The target is the phosphocarrier protein HPr from Microbacteriaceae.

Target sequence: MGGGRPMTGVSSRYARVVTLVNADGLHARPAAEFVKLAGSSGGRVTVNGRDARSLLAILSLGLMQGAELEIATDDLDGRGAVDALADLVATGFERTDR

Starting binder, an 80-residue miniprotein: SSPLNEVAWIVQRVIEELIEEQNEEKPFSEEERKKLEEYKDAAVKGYEGAPDDLSDKQIDEIVEGVKKDAMEFIRKIRNQ

Folding the sequences together gives this model.
Amino acid sequence: MGGGRPMTGVSSRYARVVTLVNADGLHARPAAEFVKLAGSSGGRVTVNGRDARSLLAILSLGLMQGAELEIATDDLDGRGAVDALADLVATGFERTDR
Amino acid sequence: SSPLNEVAWIVQRVIEELIEEQNEEKPFSEEERKKLEEYKDAAVKGYEGAPDDLSDKQIDEIVEGVKKDAMEFIRKIRNQ
């Protein structure tokens, strides 16, 4: 019975990996837009393990153009948010349906 | 009636997150919560009309200043 085994096999885990294409990366303005979108869901979503609803956590990641980020949830009602956030990142935060 | 501009929204969120973190460490009383709400509202109001063309670096600097100011206020209301 070893110590810290990683948690694996959690049902309902859903994750997308995307690359930041915008010049500013996940800073200031795009981070705020990201956090607003994450906050509109009922499920908990993470970015590289950090709470996607925490502006301070997102800014602290320091992710720049070209960086990869894993957007994930263990909640069924968070899967739509994961997809929406992944799409936002993939378009470089250029949305027309605001 | 006007939605918060981007900078004001960021300032509000930073202050709210700091208050939540501090509340988890040592819960605020009702009187302290009222003062914190008033502080947050006043700080956010100070950024109404901020230009929407601030750089990411300028906003990062605002965030750092707001974090410092908010923590100082929290310490003050706890008689520290």

Every structure and binding outcome here is computed, not measured.

How does the binder mutant E17W+D53Q+D60S compare with the starting design, our first parent?

Prediction: It falls far short, with no reliable bound pose. In the parent, E17 hydrogen-bonds to target S54 and the backbone of target L55 and L56, while D60 bonds to target H27. D53 has no lasting contact. Losing the acidic partners probably hurts, though the swaps cannot be judged separately.

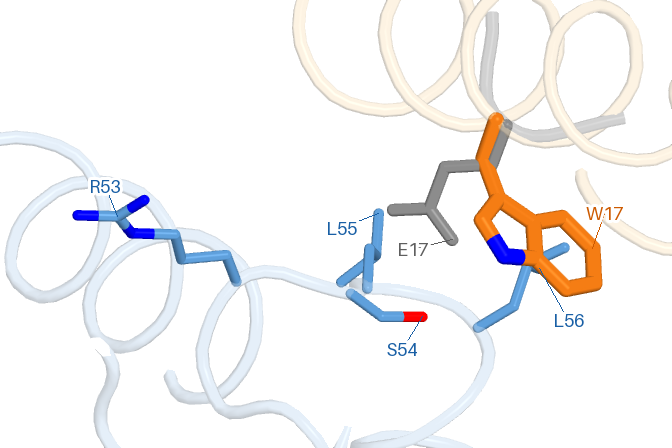
E17W, overlaid on the parent's pose near target S54, L55 and L56, with the old side chain gray, the new one orange and target residues blue. Only one of the repeated predictions is pictured each time, with dashes for its possible hydrogen bonds; the description keeps to bonds found in a majority of the models.

Should we worry about L18E+D52E+L54I?

Prediction: No, binding seems about the same. Glutamate at 18 only grazes target L56, where leucine nestled against it, while the isoleucine at binder loop position 54 gains a backbone hydrogen bond with target R29. Position 52 stays out of contact. Loss and gain may cancel, and the parent stays.

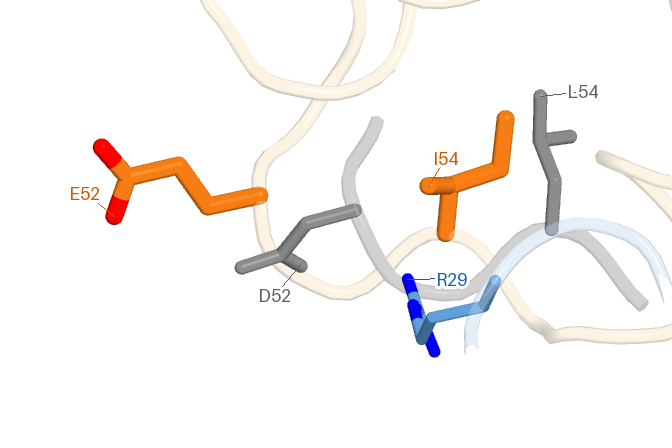
L54I and D52E, with target R29.

What verdict would you give E17D?

Prediction: Favourable; binding goes up, and this becomes the parent. Aspartate gives up the hydrogen bond to target S54 but keeps those to the L55 and L56 backbone, while binder V14 shifts from target L56 to L55. These leucines begin a helix, where exposed backbone NH groups welcome a carboxylate. The shorter side chain may hold it there with less flexibility to lose.

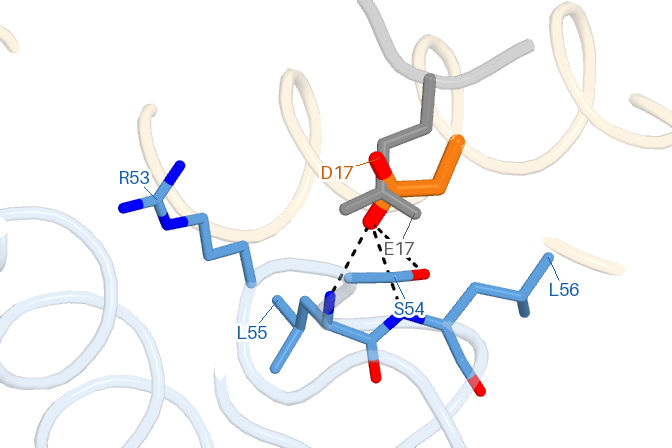
E17D beside target R53, S54, L55 and L56.

How does R13M measure up to this parent?

Prediction: It binds less well. Methionine still lies against target L55 but cannot make arginine's hydrogen bond to the target R53 backbone. A wholly nonpolar side chain may suit this partly polar spot poorly.

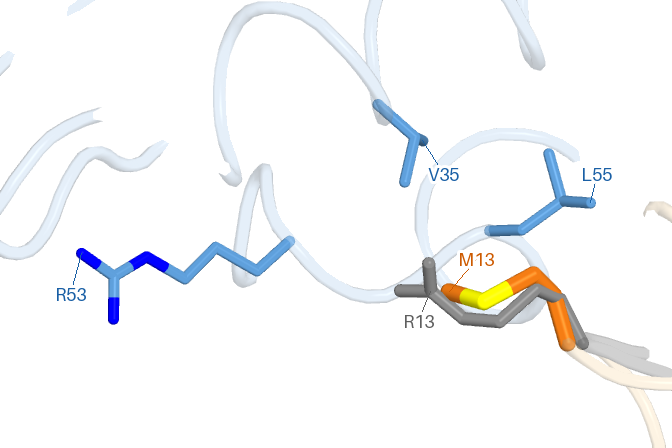
R13M with target V35, R53 and L55.

Is D17P+L18I+D56M cause for concern?

Prediction: Yes, binding is far worse, and no convincing complex emerges. The parent's D17 bonds to the target backbone, L18 touches target L56, and D56 forms a salt bridge with target R29 despite lying near the like-charged target D24. Proline removes the carboxylate and tends to disrupt helices, making it a plausible but unproven culprit.

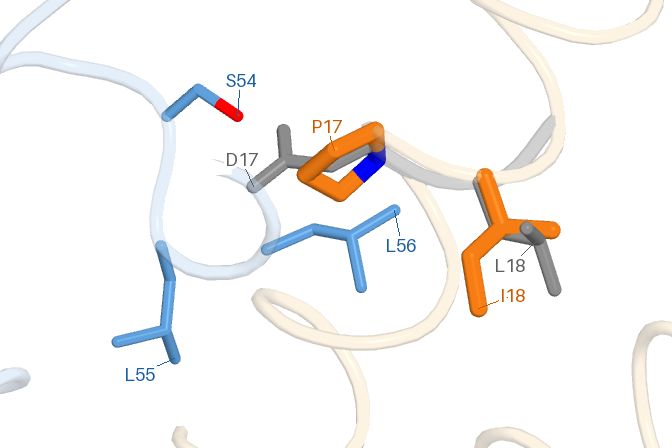
D17P and L18I, overlaid on the parent's pose near target S54, L55 and L56.

What is your verdict on S2P+L18M?

Prediction: Favourable; binding improves, and both swaps carry forward. Position 2, in a loop, has no lasting target contact before or after. Methionine at 18 rests on target L56 as leucine did. Its flexibility might give a better fit, but the contacts do not explain the gain or assign it to either swap.

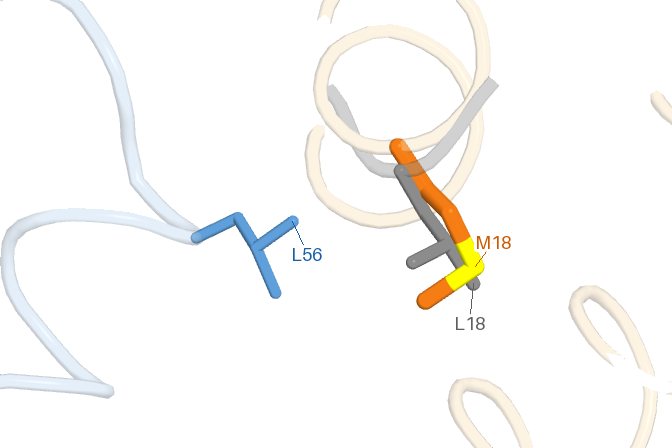
L18M beside target L56.

Where does R13Q stand against the parent?

Prediction: It matches the parent closely and is not kept. Like methionine, glutamine retains target L55 and loses the bond to the R53 backbone, so that loss alone cannot explain the R13M result. Perhaps a polar tip is enough here.

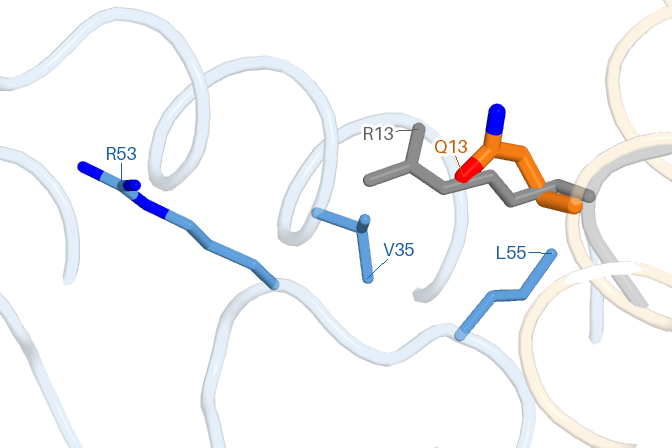
R13Q with target V35, R53 and L55.

Should I10F+D17M worry us?

Prediction: Yes, binding worsens greatly, leaving no dependable pose. In the parent's first helix, I10 fits against target A32 and L55, where phenylalanine could be too bulky. Methionine at 17 cannot reproduce aspartate's bonds to the target backbone. Either swap could be responsible.

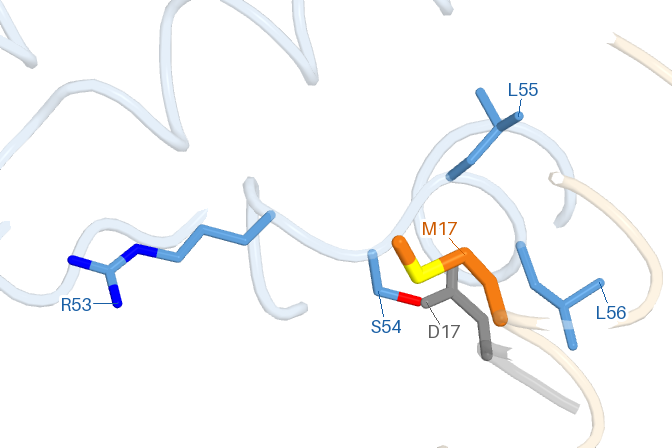
D17M with target R53, S54, L55 and L56.

How would you judge V63M?

Prediction: Unfavourable; binding drops sharply. Valine, on the binder's third helix, only brushes target A28 and L59. Methionine makes fuller contact with target L59, and binder D56 gains contact with target D24, A28 and R29. These added contacts do not account for the drop.

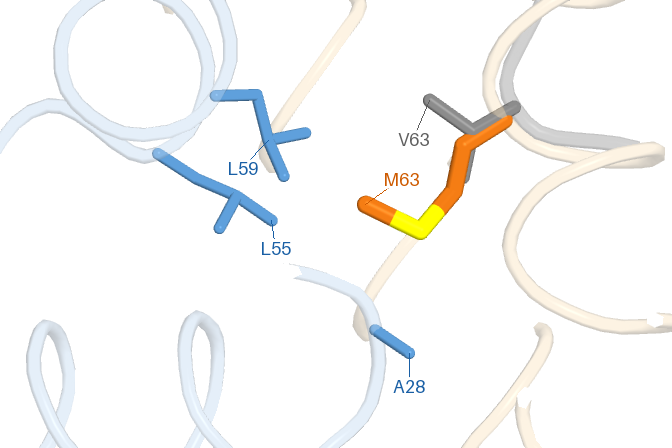
V63M with target A28, L55 and L59.

How does V63W compare with the parent?

Prediction: It binds about as well, and the parent stays. Tryptophan also reaches target L59, while binder I59 gains target A28 and binder V14 loses target L55. Since this larger residue is tolerated, bulk alone is unlikely to explain the methionine result.

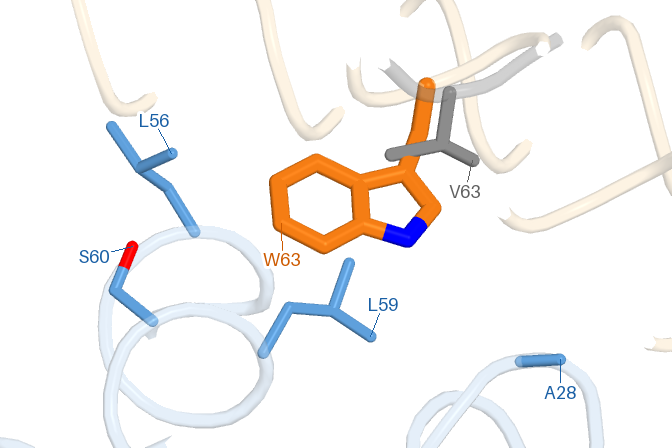
V63W with target A28, L56, L59 and S60.

Is there reason to worry about V14L+I59L+K67R?

Prediction: No, it should enhance binding, and all three swaps join the parent. Position 14 moves from target L55 to L56, and leucine at 59 adds target A28 to its contact with R29. Arginine at 67 loses lysine's contact with target L56. Elsewhere, binder E21 gains target L56 and V63 settles against target A28, while E6 packs less closely with target R29. Better nonpolar fit around A28 and L56 may be the reason, though no swap is tested alone.

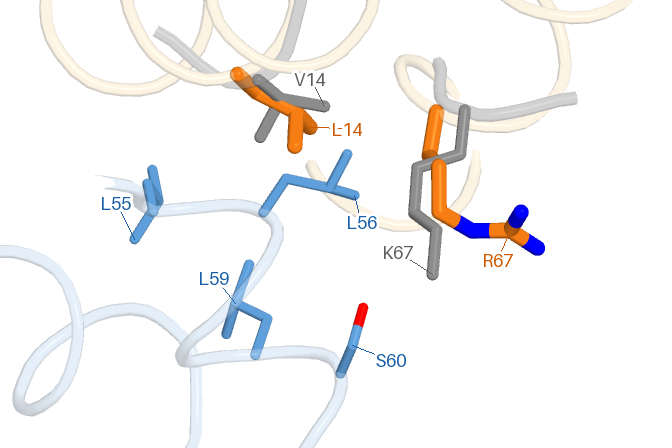
V14L and K67R with target L55, L56, L59 and S60.

What verdict does E32Q deserve?

Prediction: Neutral; binding is flat, and the swap is not kept. Neither residue at this position on the binder's second helix makes lasting contact with the target, so the charge probably matters little.

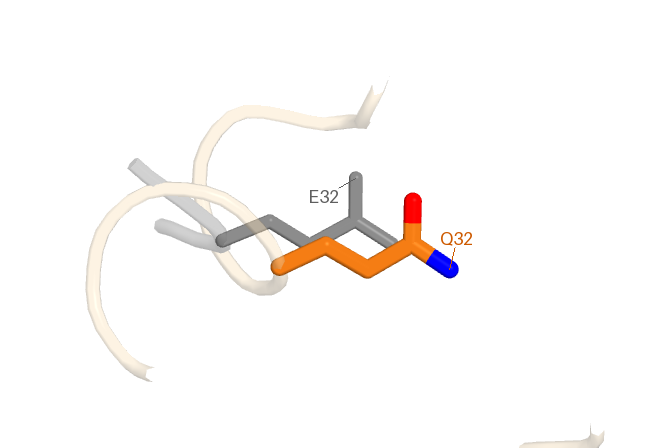
E32Q, with no target residue near enough to draw.

How does L54Q fare against the parent?

Prediction: It comes out about level, so leucine stays. This binder loop position has a backbone hydrogen bond with target R29 both before and after, an interaction that presumably depends little on the side chain.

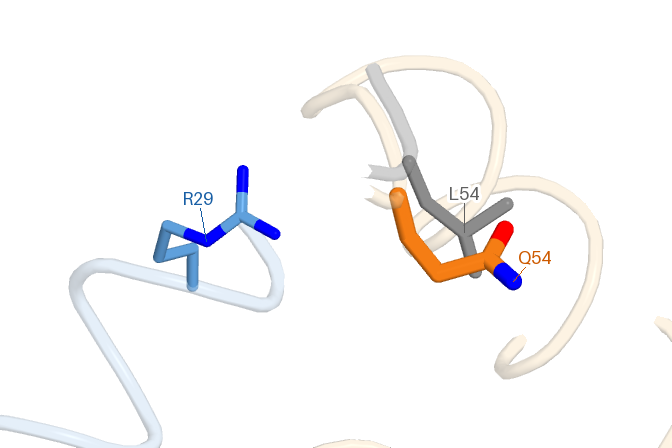
L54Q beside target R29.

Should L59G concern us?

Prediction: Yes, binding is much worse. The binder's leucine rests against target A28 and R29, whereas glycine scarcely reaches A28. Removing the side chain probably leaves a gap, and glycine may also loosen the third helix.

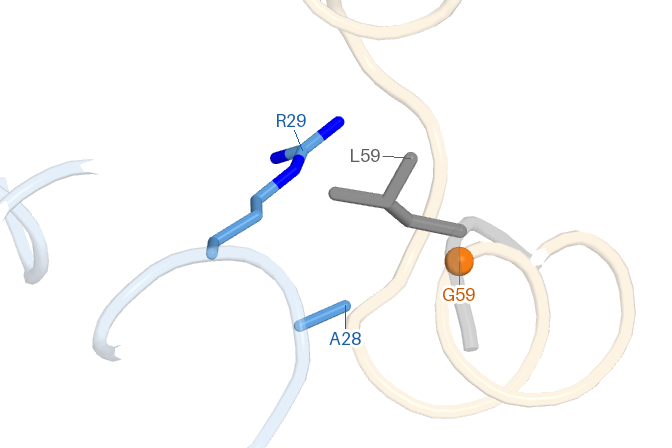
L59G with target A28 and R29.

What would you say of E6I+S55V+V63A?

Prediction: Neutral; binding hardly moves, and the parent stays. Isoleucine at 6 trades a salt bridge with target R29 for nonpolar contact. Binder position 55 still only skims R29, and alanine at 63 pulls back from target A28. Meanwhile binder I10, L14 and R67 gain target A28, L55 and L56 respectively, and E21 loses L56. These shifts may offset one another.

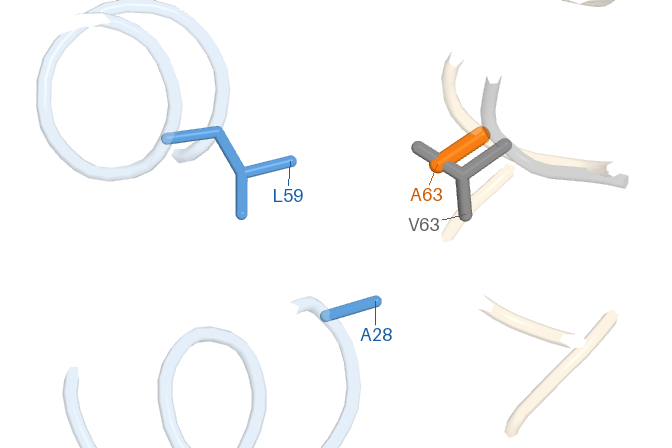
V63A with target A28 and L59.

How does D60H compare with the parent?

Prediction: It falls short. Aspartate, on the third helix, lies against target H27 and hydrogen-bonds to both H27 and the target A28 backbone. Histidine keeps no lasting contact, suggesting that this site prefers a compact, negatively charged acceptor.

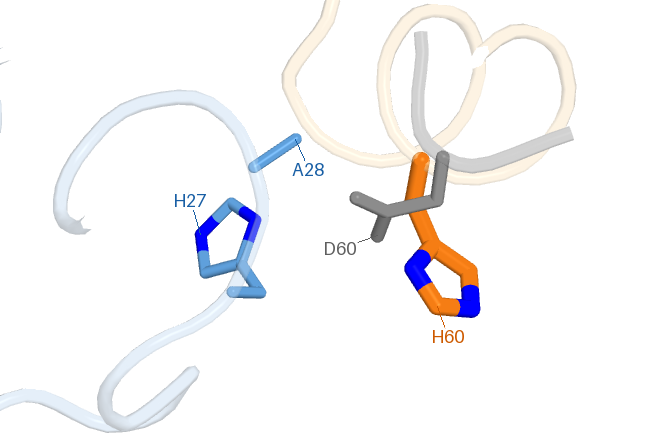
D60H with target H27 and A28.

The best design overall carries S2P+V14L+E17D+L18M+I59L+K67R and is predicted to bind far better than the start.

Final sequence: SPPLNEVAWIVQRLIEDMIEEQNEEKPFSEEERKKLEEYKDAAVKGYEGAPDDLSDKQLDEIVEGVRKDAMEFIRKIRNQ

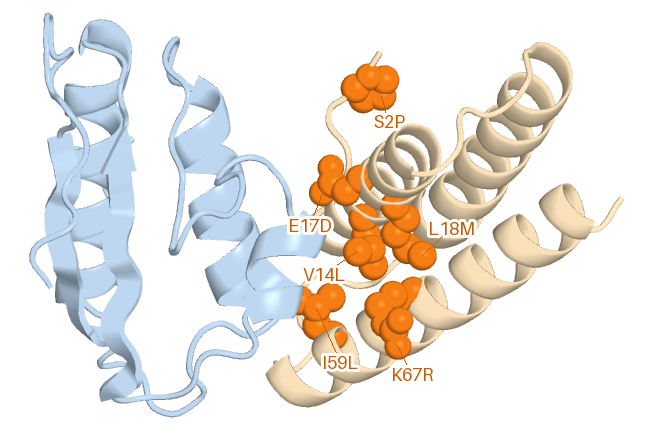
The final complex, with the target pale blue, the binder pale orange and side chains that differ from the start as orange spheres.

What, then, does this target want from a binder? The predictions favor an aspartate at binder position 17, facing the backbone of target L55 and L56, and another at 60, facing target H27 and A28. Around these they favor nonpolar side chains: I10 against target A32 and L55, L14 and M18 against target L56, and L59 against target A28 and R29. W9 lies against target A32 and K36, though it is never varied. Position 13 does better with arginine or glutamine than with methionine. Binder E6 and D56 pair with target R29, but neither is shown to be essential.

The models tolerate swaps at binder positions 32 and 54, and tryptophan at 63. They argue against glycine at 59, histidine at 60 and methionine at 63. They also caution against removing the acid at 17: every mutant that does so fares far worse, although each carries other swaps too.